# A nanobody against the helix and strands of AM1_1863

The surface covered by this nanobody lay on nucleotide-binding protein AM1_1863 from Acaryochloris marina, where a helix bearing acidic and other polar side chains ran beside strands and a short hydrophobic loop. All structures and binding effects described here were computed, and none was measured.

Target sequence: MASTCSFDIVSDFEWQELVNAIDQANREIKARYDLKDTKTEIKLDPTEITISTDSEFTLDAVHNVLQTKAVKRKLSLKIFDYGIIESASGNRVRQAIKLQKGIDTELAKKISKLIRTDYKKVQASIQGEVVRVSSKSKDDLQQVMQDLKQEDWPVALQFTNYR

Starting nanobody: QVQLVESGGGLVQAGGSLRLSCAASGRISNINSMGWYRQAPGKQRELVAAIGSLGSTIYGDFVKGRFTISRGNAKNTVYLQMNSLSVEDTAVYYCAASRRTLLGPSAYNSNYYDYWGQGTQVTVSS

The predicted pose of the binder on its target:
Amino acid sequence: MASTCSFDIVSDFEWQELVNAIDQANREIKARYDLKDTKTEIKLDPTEITISTDSEFTLDAVHNVLQTKAVKRKLSLKIFDYGIIESASGNRVRQAIKLQKGIDTELAKKISKLIRTDYKKVQASIQGEVVRVSSKSKDDLQQVMQDLKQEDWPVALQFTNYR
Amino acid sequence: QVQLVESGGGLVQAGGSLRLSCAASGRISNINSMGWYRQAPGKQRELVAAIGSLGSTIYGDFVKGRFTISRGNAKNTVYLQMNSLSVEDTAVYYCAASRRTLLGPSAYNSNYYDYWGQGTQVTVSS
Repeated sequence: MASTCSFDIVSDFEWQELVNAIDQANREIKARYDLKDTKTEIKLDPTEITISTDSEFTLDAVHNVLQTKAVKRKLSLKIFDYGIIESASGNRVRQAIKLQKGIDTELAKKISKLIRTDYKKVQASIQGEVVRVSSKSKDDLQQVMQDLKQEDWPVALQFTNYR
Repeated sequence: QVQLVESGGGLVQAGGSLRLSCAASGRISNINSMGWYRQAPGKQRELVAAIGSLGSTIYGDFVKGRFTISRGNAKNTVYLQMNSLSVEDTAVYYCAASRRTLLGPSAYNSNYYDYWGQGTQVTVSS
């Protein structure tokens, strides 16, 4: 009886790398002539980043710094879900950026449908925030992985837990 | 999924005016800037104007006060009022939107725009 191969589709990021990226961003903001006097704060909480700064124009520069440090730390920019920009007291601006982690039910169904449509011998199972993909054909699993990598998903996908 | 739909393009004589409109629909809650790019034949896309969610604006250097970007009351619609048009303004004009605020040098980088319309042709005759 041929054994079944599998892998998991997840969406995750290294928390310590995000902490490090934000520390590096804050250091650059404190040093840059154009940013050091803006009283910019980047606060990290478990599910979101909060940015406070002195204008929409400064916020654009802060986004660039944050994204540069995140990319340097090999974080996907798709982890950042930018919220609306709010006016705050003193003509300042504030923005929450939700951190995207896990695969929600709607996305999991889309991934499962794509696999079922194109690969009759491949099974996809939704298990919480993970999609498990299994088949007796290792070649089919490799092709599924390549096809998924070529699609533009709303979150960063990783393929792990090979069995 | 965000869809951007442009309108208001067409043929106009030099010195004339046009008003372009762009309406965003779909999952628009994360759009923090909208704007206009243009592309003439054989040229790269270039920024015309962008507007942030709080109303701040930036313009491409060639605009020189001739064009004005504005927002509709619902904040999912942007307008481009184009005055004093010349033949050099002939191009396809694209609506673009971003999840980021793009109000400094990054507004000029088309790669930062997440969503694009199909474009509307503006033709200025001499």

Residues are numbered sequentially along each chain, without an antibody scheme. Each step changed the running best, and its swaps were carried forward only if the design ranked better.

## CDR2 and CDR3 along the helix

The first step, S56I, ranked about level with the start. Binder Ser56 had hydrogen-bonded to target Glu56 through its side chain and backbone and rested against Phe57, whereas isoleucine only grazed Glu56. New contacts, including a bond from binder Ser53 to that glutamate, may have compensated.

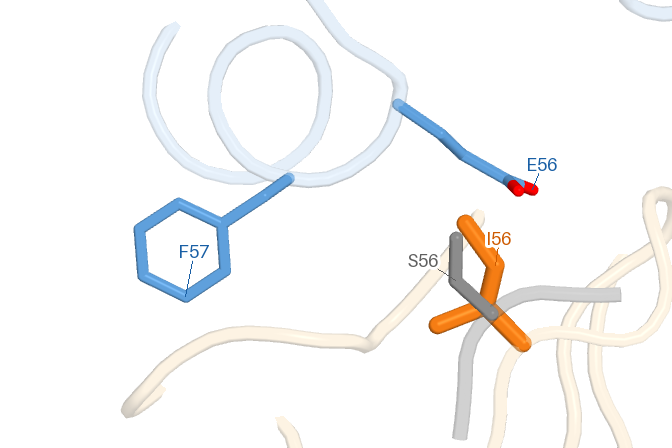
S56I is shown beside target Glu56 and Phe57, with the old side chain gray, the new one orange and target residues blue. Here and below, any dashes link polar atoms that lie close in one sampled model; the text counts only contacts that most of the models share.

T101R ranked far worse. Binder Thr101 had sat between target Glu56 and Ile85, and with arginine the complex could not be modelled reliably. A long, charged side chain probably did not fit between helix and loop.

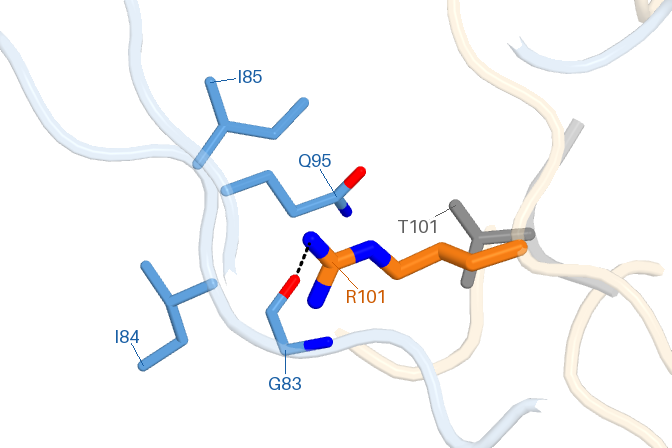
T101R is shown with the old binder laid onto the new pose, near target Gly83, Ile84, Ile85 and Gln95.

The S106H swap underperformed in silico. Binder Ser106 had donated a hydrogen bond to target Asp60, while histidine leaned on target Asn64. The backbone of binder Leu103 also lost its bond to Asp60, suggesting that a small hydroxyl suited this acidic spot better than a ring.

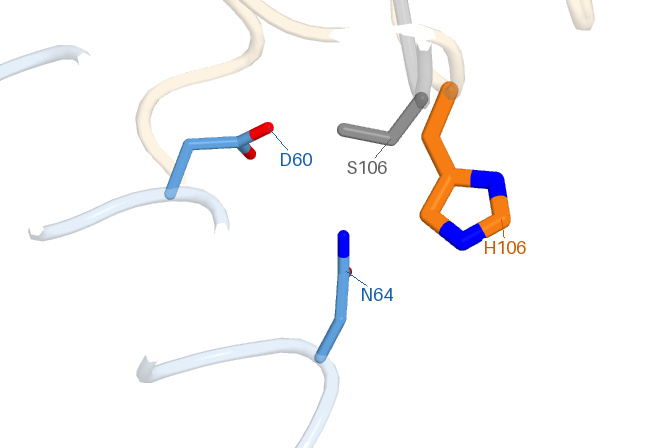
S106H appears with target Asp60 and Asn64.

Together, R100K and G104H ranked far worse, leaving no dependable binding geometry. Binder Arg100 had formed a salt bridge with target Asp60, hydrogen-bonded to Asn64 and Gln67, and lain against His63 and Tyr82. The backbone of binder Gly104 had also bonded to Asp60. Lysine cannot reproduce arginine's spread of hydrogen bonds, and histidine may have crowded the loop, but the two effects were not separated.

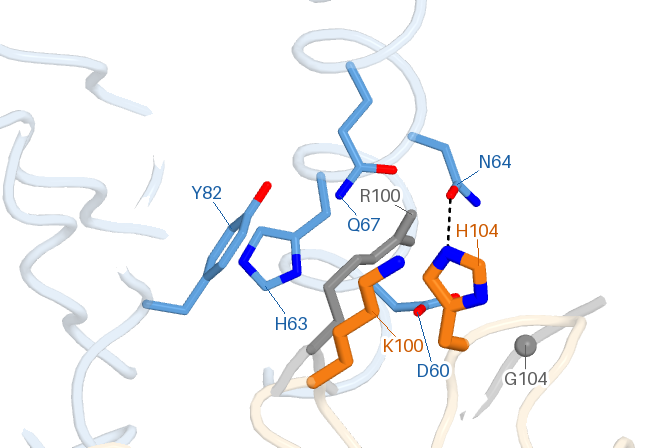
R100K and G104H are drawn with target Asp60, His63, Asn64, Gln67 and Tyr82.

## The strand side and the rim

N30I left the ranking essentially unchanged. Binder Asn30 had hydrogen-bonded to target Asp81, and isoleucine found no lasting partner, so that bond seemed to contribute little.

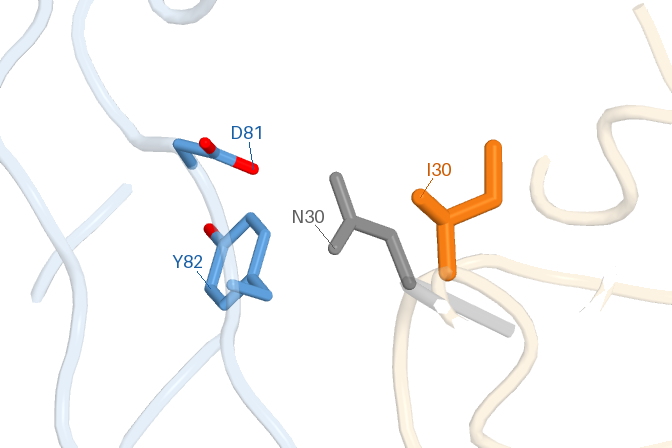
N30I is shown near target Asp81 and Tyr82.

With Y112L, the design outperformed the start in silico and became the running best. Binder Tyr112 had only brushed target Asn64 and Gln67, and leucine made no persistent contact. Binder Leu103 lost its backbone bond to target Asp60, so the contacts did not explain the gain.

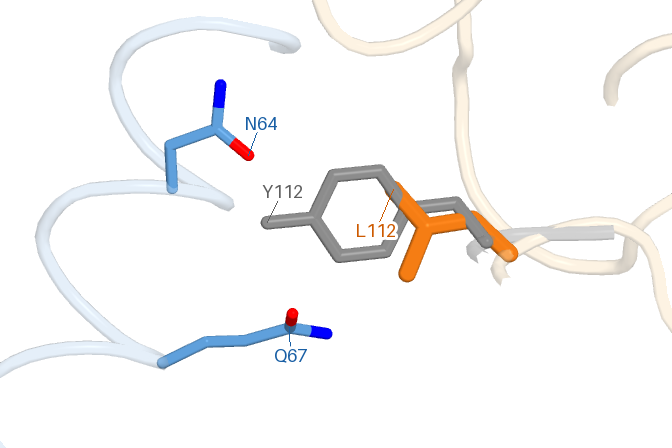
Y112L appears beside target Asn64 and Gln67.

L54R ranked worse than this new running best. Arginine kept the contacts of binder Leu54 with target Glu56 and Val93 and added a hydrogen bond to Ser87, but it gave up Ile85. Binder Ser56 also lost its bonds to target Glu56. These losses may have outweighed the new polar contacts.

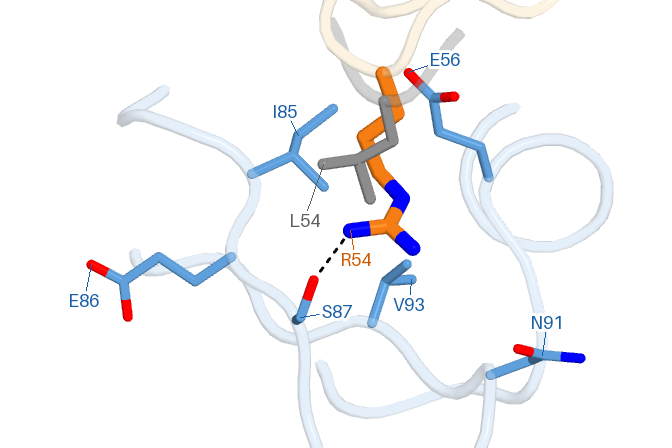
L54R is drawn among target Glu56, Ile85, Glu86, Ser87, Asn91 and Val93.

The pair S29T and T57A ranked better, and both swaps were kept. Binder position 29 lost a faint contact with target Ile84, while binder position 57 still skimmed target Phe57. Elsewhere, the backbones of binder Thr101 and Leu103 gained bonds to target His63 and Asp60, respectively, and binder Ser106 lost one to target Asn64. The benefit may have been indirect and could not be assigned to either swap.

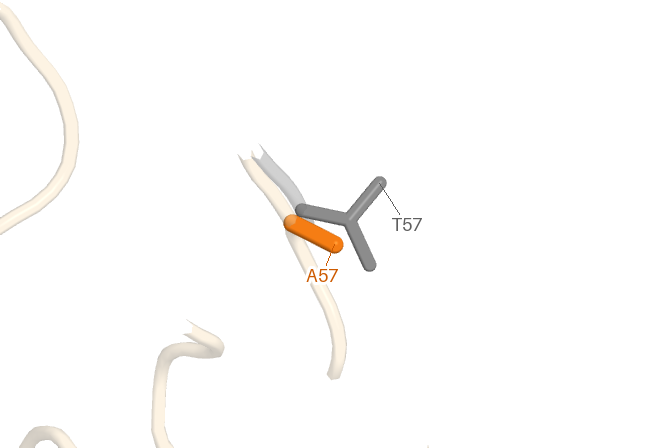
T57A is shown with no target residue close enough to draw.

Combining N30Y with S56T gave a design that underperformed in silico. Binder Asn30 had by now bonded to the backbone of target Tyr82, and tyrosine instead lay on target Gly83 and Ile84. Binder Thr56 preserved the bonds to target Glu56 but no longer met Phe57, and binder Gly104 lost its bond to target Asp60. Either swap could have been responsible.

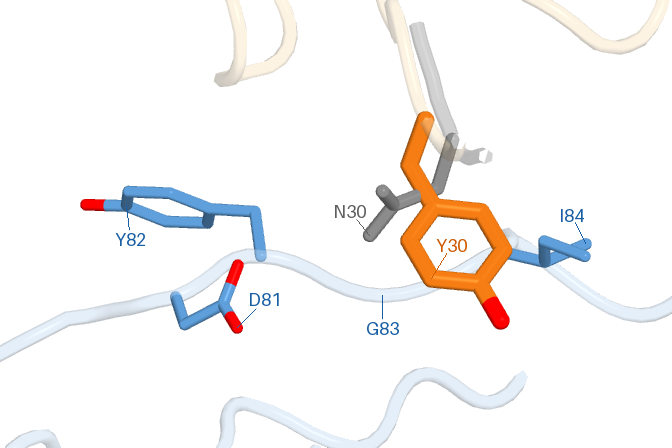
N30Y appears with target Asp81, Tyr82, Gly83 and Ile84.

## The binding loops and their supporting residues

M34T with P105D probably ranked worse. Neither binder position held a stable contact before or after, although binder Thr101 shifted from target Asp60 and His63 toward Glu56. Threonine may have supported CDR1 less well than methionine, or aspartate may have been unwelcome near the acidic helix.

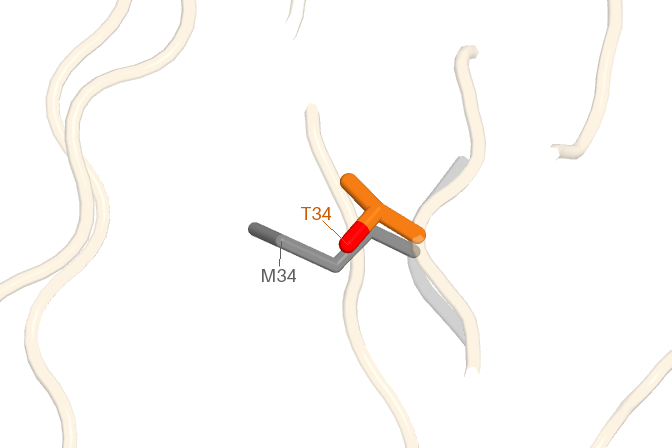
M34T is shown without target residues, none being near enough to draw.

S53Y and R100T, made together, underperformed in silico. Binder Tyr53 retained the backbone bond to target Glu56 and reached Ile84. Binder Thr100 touched only target Tyr82, leaving the salt bridge and hydrogen bonds along the helix unreplaced. That loss was the likelier cause, though it was not isolated.

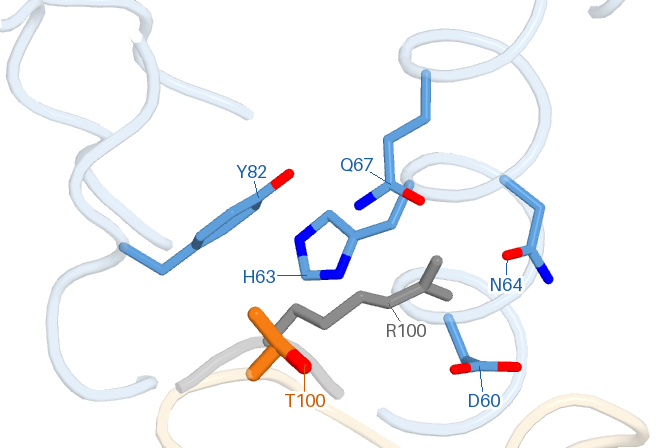
R100T is drawn against target Asp60, His63, Asn64, Gln67 and Tyr82.

I58V ranked on a par with the running best and was not kept. Neither side chain engaged the target consistently, and trimming one carbon appeared to be tolerated despite contact shifts elsewhere.

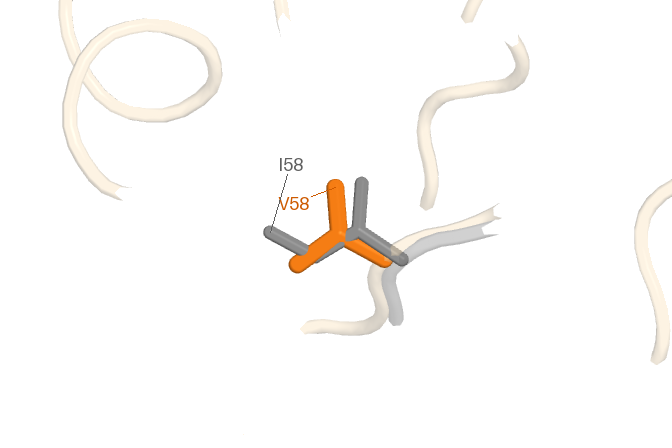
I58V is shown with no target residue within drawing range.

The step combining T29W and L54H ranked worse. Binder Trp29 scarcely reached target Ile84. Binder His54 kept leucine's contacts and added hydrogen bonds to target Ser87 and the Ile85 backbone, but binder Ser56 lost its bonds to target Glu56. The same loss had accompanied L54R, hinting that larger polar residues here unsettled CDR2, although the tryptophan may also have mattered.

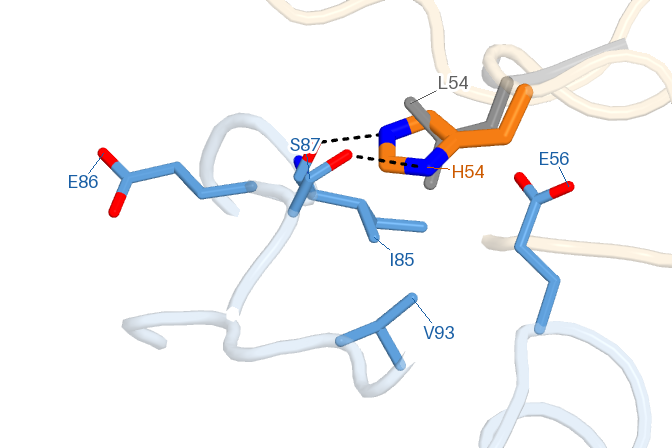
L54H appears among target Glu56, Ile85, Glu86, Ser87 and Val93.

## Between the helix and the hydrophobic loop

S98A with T101I ranked far better and became the running best. Binder position 98 had no regular contact in either form. Binder Thr101 had touched target Asp60 and bonded through its backbone to His63, whereas isoleucine nestled among target Glu56, Leu59, Asp60 and Ile85. Binder Gly55 also gained a backbone bond to target Glu56. Filling a partly hydrophobic recess plausibly helped, consistent with arginine's poor showing there, but the alanine's share remained unknown.

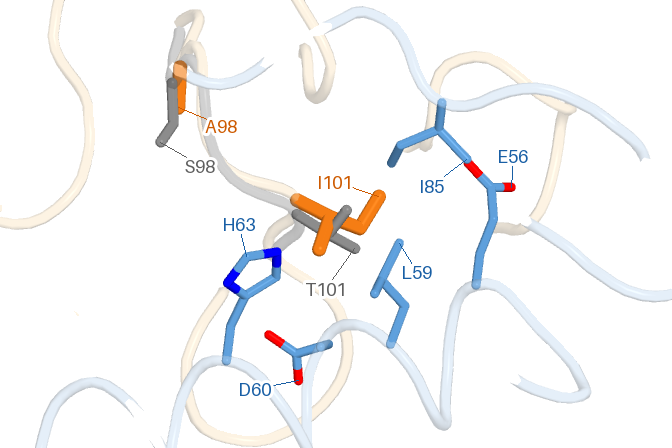
T101I and S98A are shown with target Glu56, Leu59, Asp60, His63 and Ile85.

Adding S53D and R99Y made the design rank worse. Binder Asp53 kept the backbone bond to target Glu56 but brought a negative charge near it, a possible source of repulsion. Binder Tyr99, like the arginine before it, made only glancing contact, and binder Asn32 lost its bond to the backbone of target Ile85. Both swaps made the binder less positive against an acidic surface, and neither was tested alone.

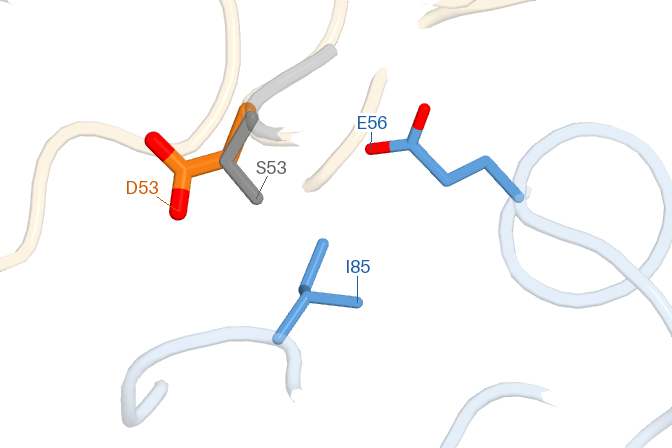
S53D is drawn beside target Glu56 and Ile85.

L102K underperformed in silico. Binder Leu102 had lain at the edge of contact with target Asp60, and lysine did the same without forming a salt bridge. The contacts offered no clear reason for the decline.

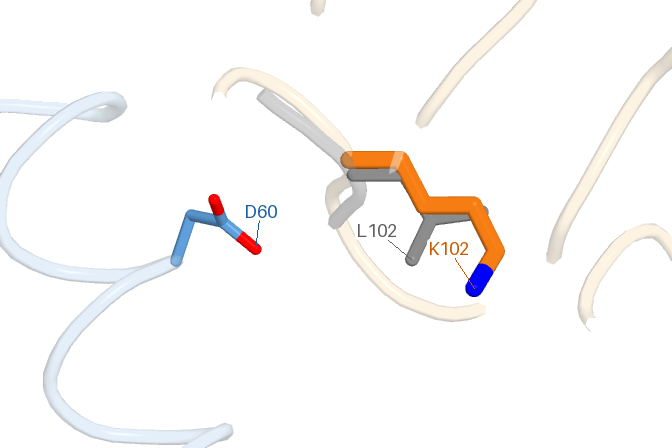
L102K appears with target Asp60.

N32Q made no appreciable difference to the ranking and was not carried forward. Binder Asn32 had bonded to the target backbone at Gly83 and Ile85, while the longer glutamine bonded at Tyr82 and Gly83. Binder Asn30 lost its contacts along that stretch, suggesting that the exposed backbone accepted more than one arrangement of amides.

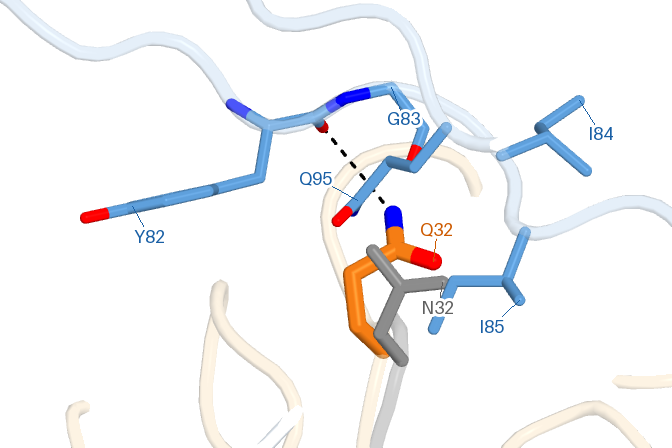
N32Q is shown with target Tyr82, Gly83, Ile84, Ile85 and Gln95.

## The whole interface

The best design overall carried S29T, T57A, S98A, T101I and Y112L. It ranked far better than the start, and its interface was predicted with confidence.

Final nanobody: QVQLVESGGGLVQAGGSLRLSCAASGRITNINSMGWYRQAPGKQRELVAAIGSLGSAIYGDFVKGRFTISRGNAKNTVYLQMNSLSVEDTAVYYCAAARRILLGPSAYNSNLYDYWGQGTQVTVSS

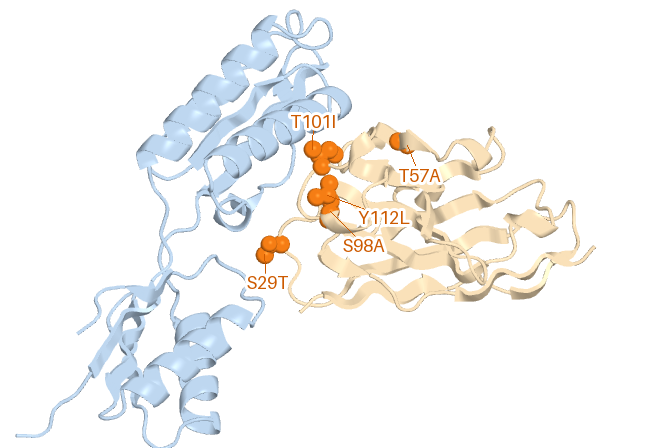
The final complex is shown with the target pale blue, the binder pale orange and the side chains that differ from the start as orange spheres.

The predictions favored a binder that met the target's acidic helix with hydrogen bonds and covered the hydrophobic patches beside it. In CDR3, that meant arginine at 100 to span target Asp60, Asn64 and Gln67, a small hydroxyl at 106 for Asp60, and leucine at 103 over target Phe57. A branched hydrophobic residue at binder position 101, tested only alongside Ala98, reached target Leu59 and Ile85. The CDR2 backbone from 53 to 56 surrounded target Glu56, with leucine preferred at 54, while amides at binder positions 30 and 32 paired with the target backbone.

The predictions disfavored arginine at binder positions 54 and 101, histidine at 106 and lysine at 102. Designs that replaced binder Arg100 or added an aspartate also ranked worse, or probably so, though always with a second swap present. Extra contacts alone did not ensure better predicted binding, particularly when existing bonds to target Glu56 or Asp60 were given up.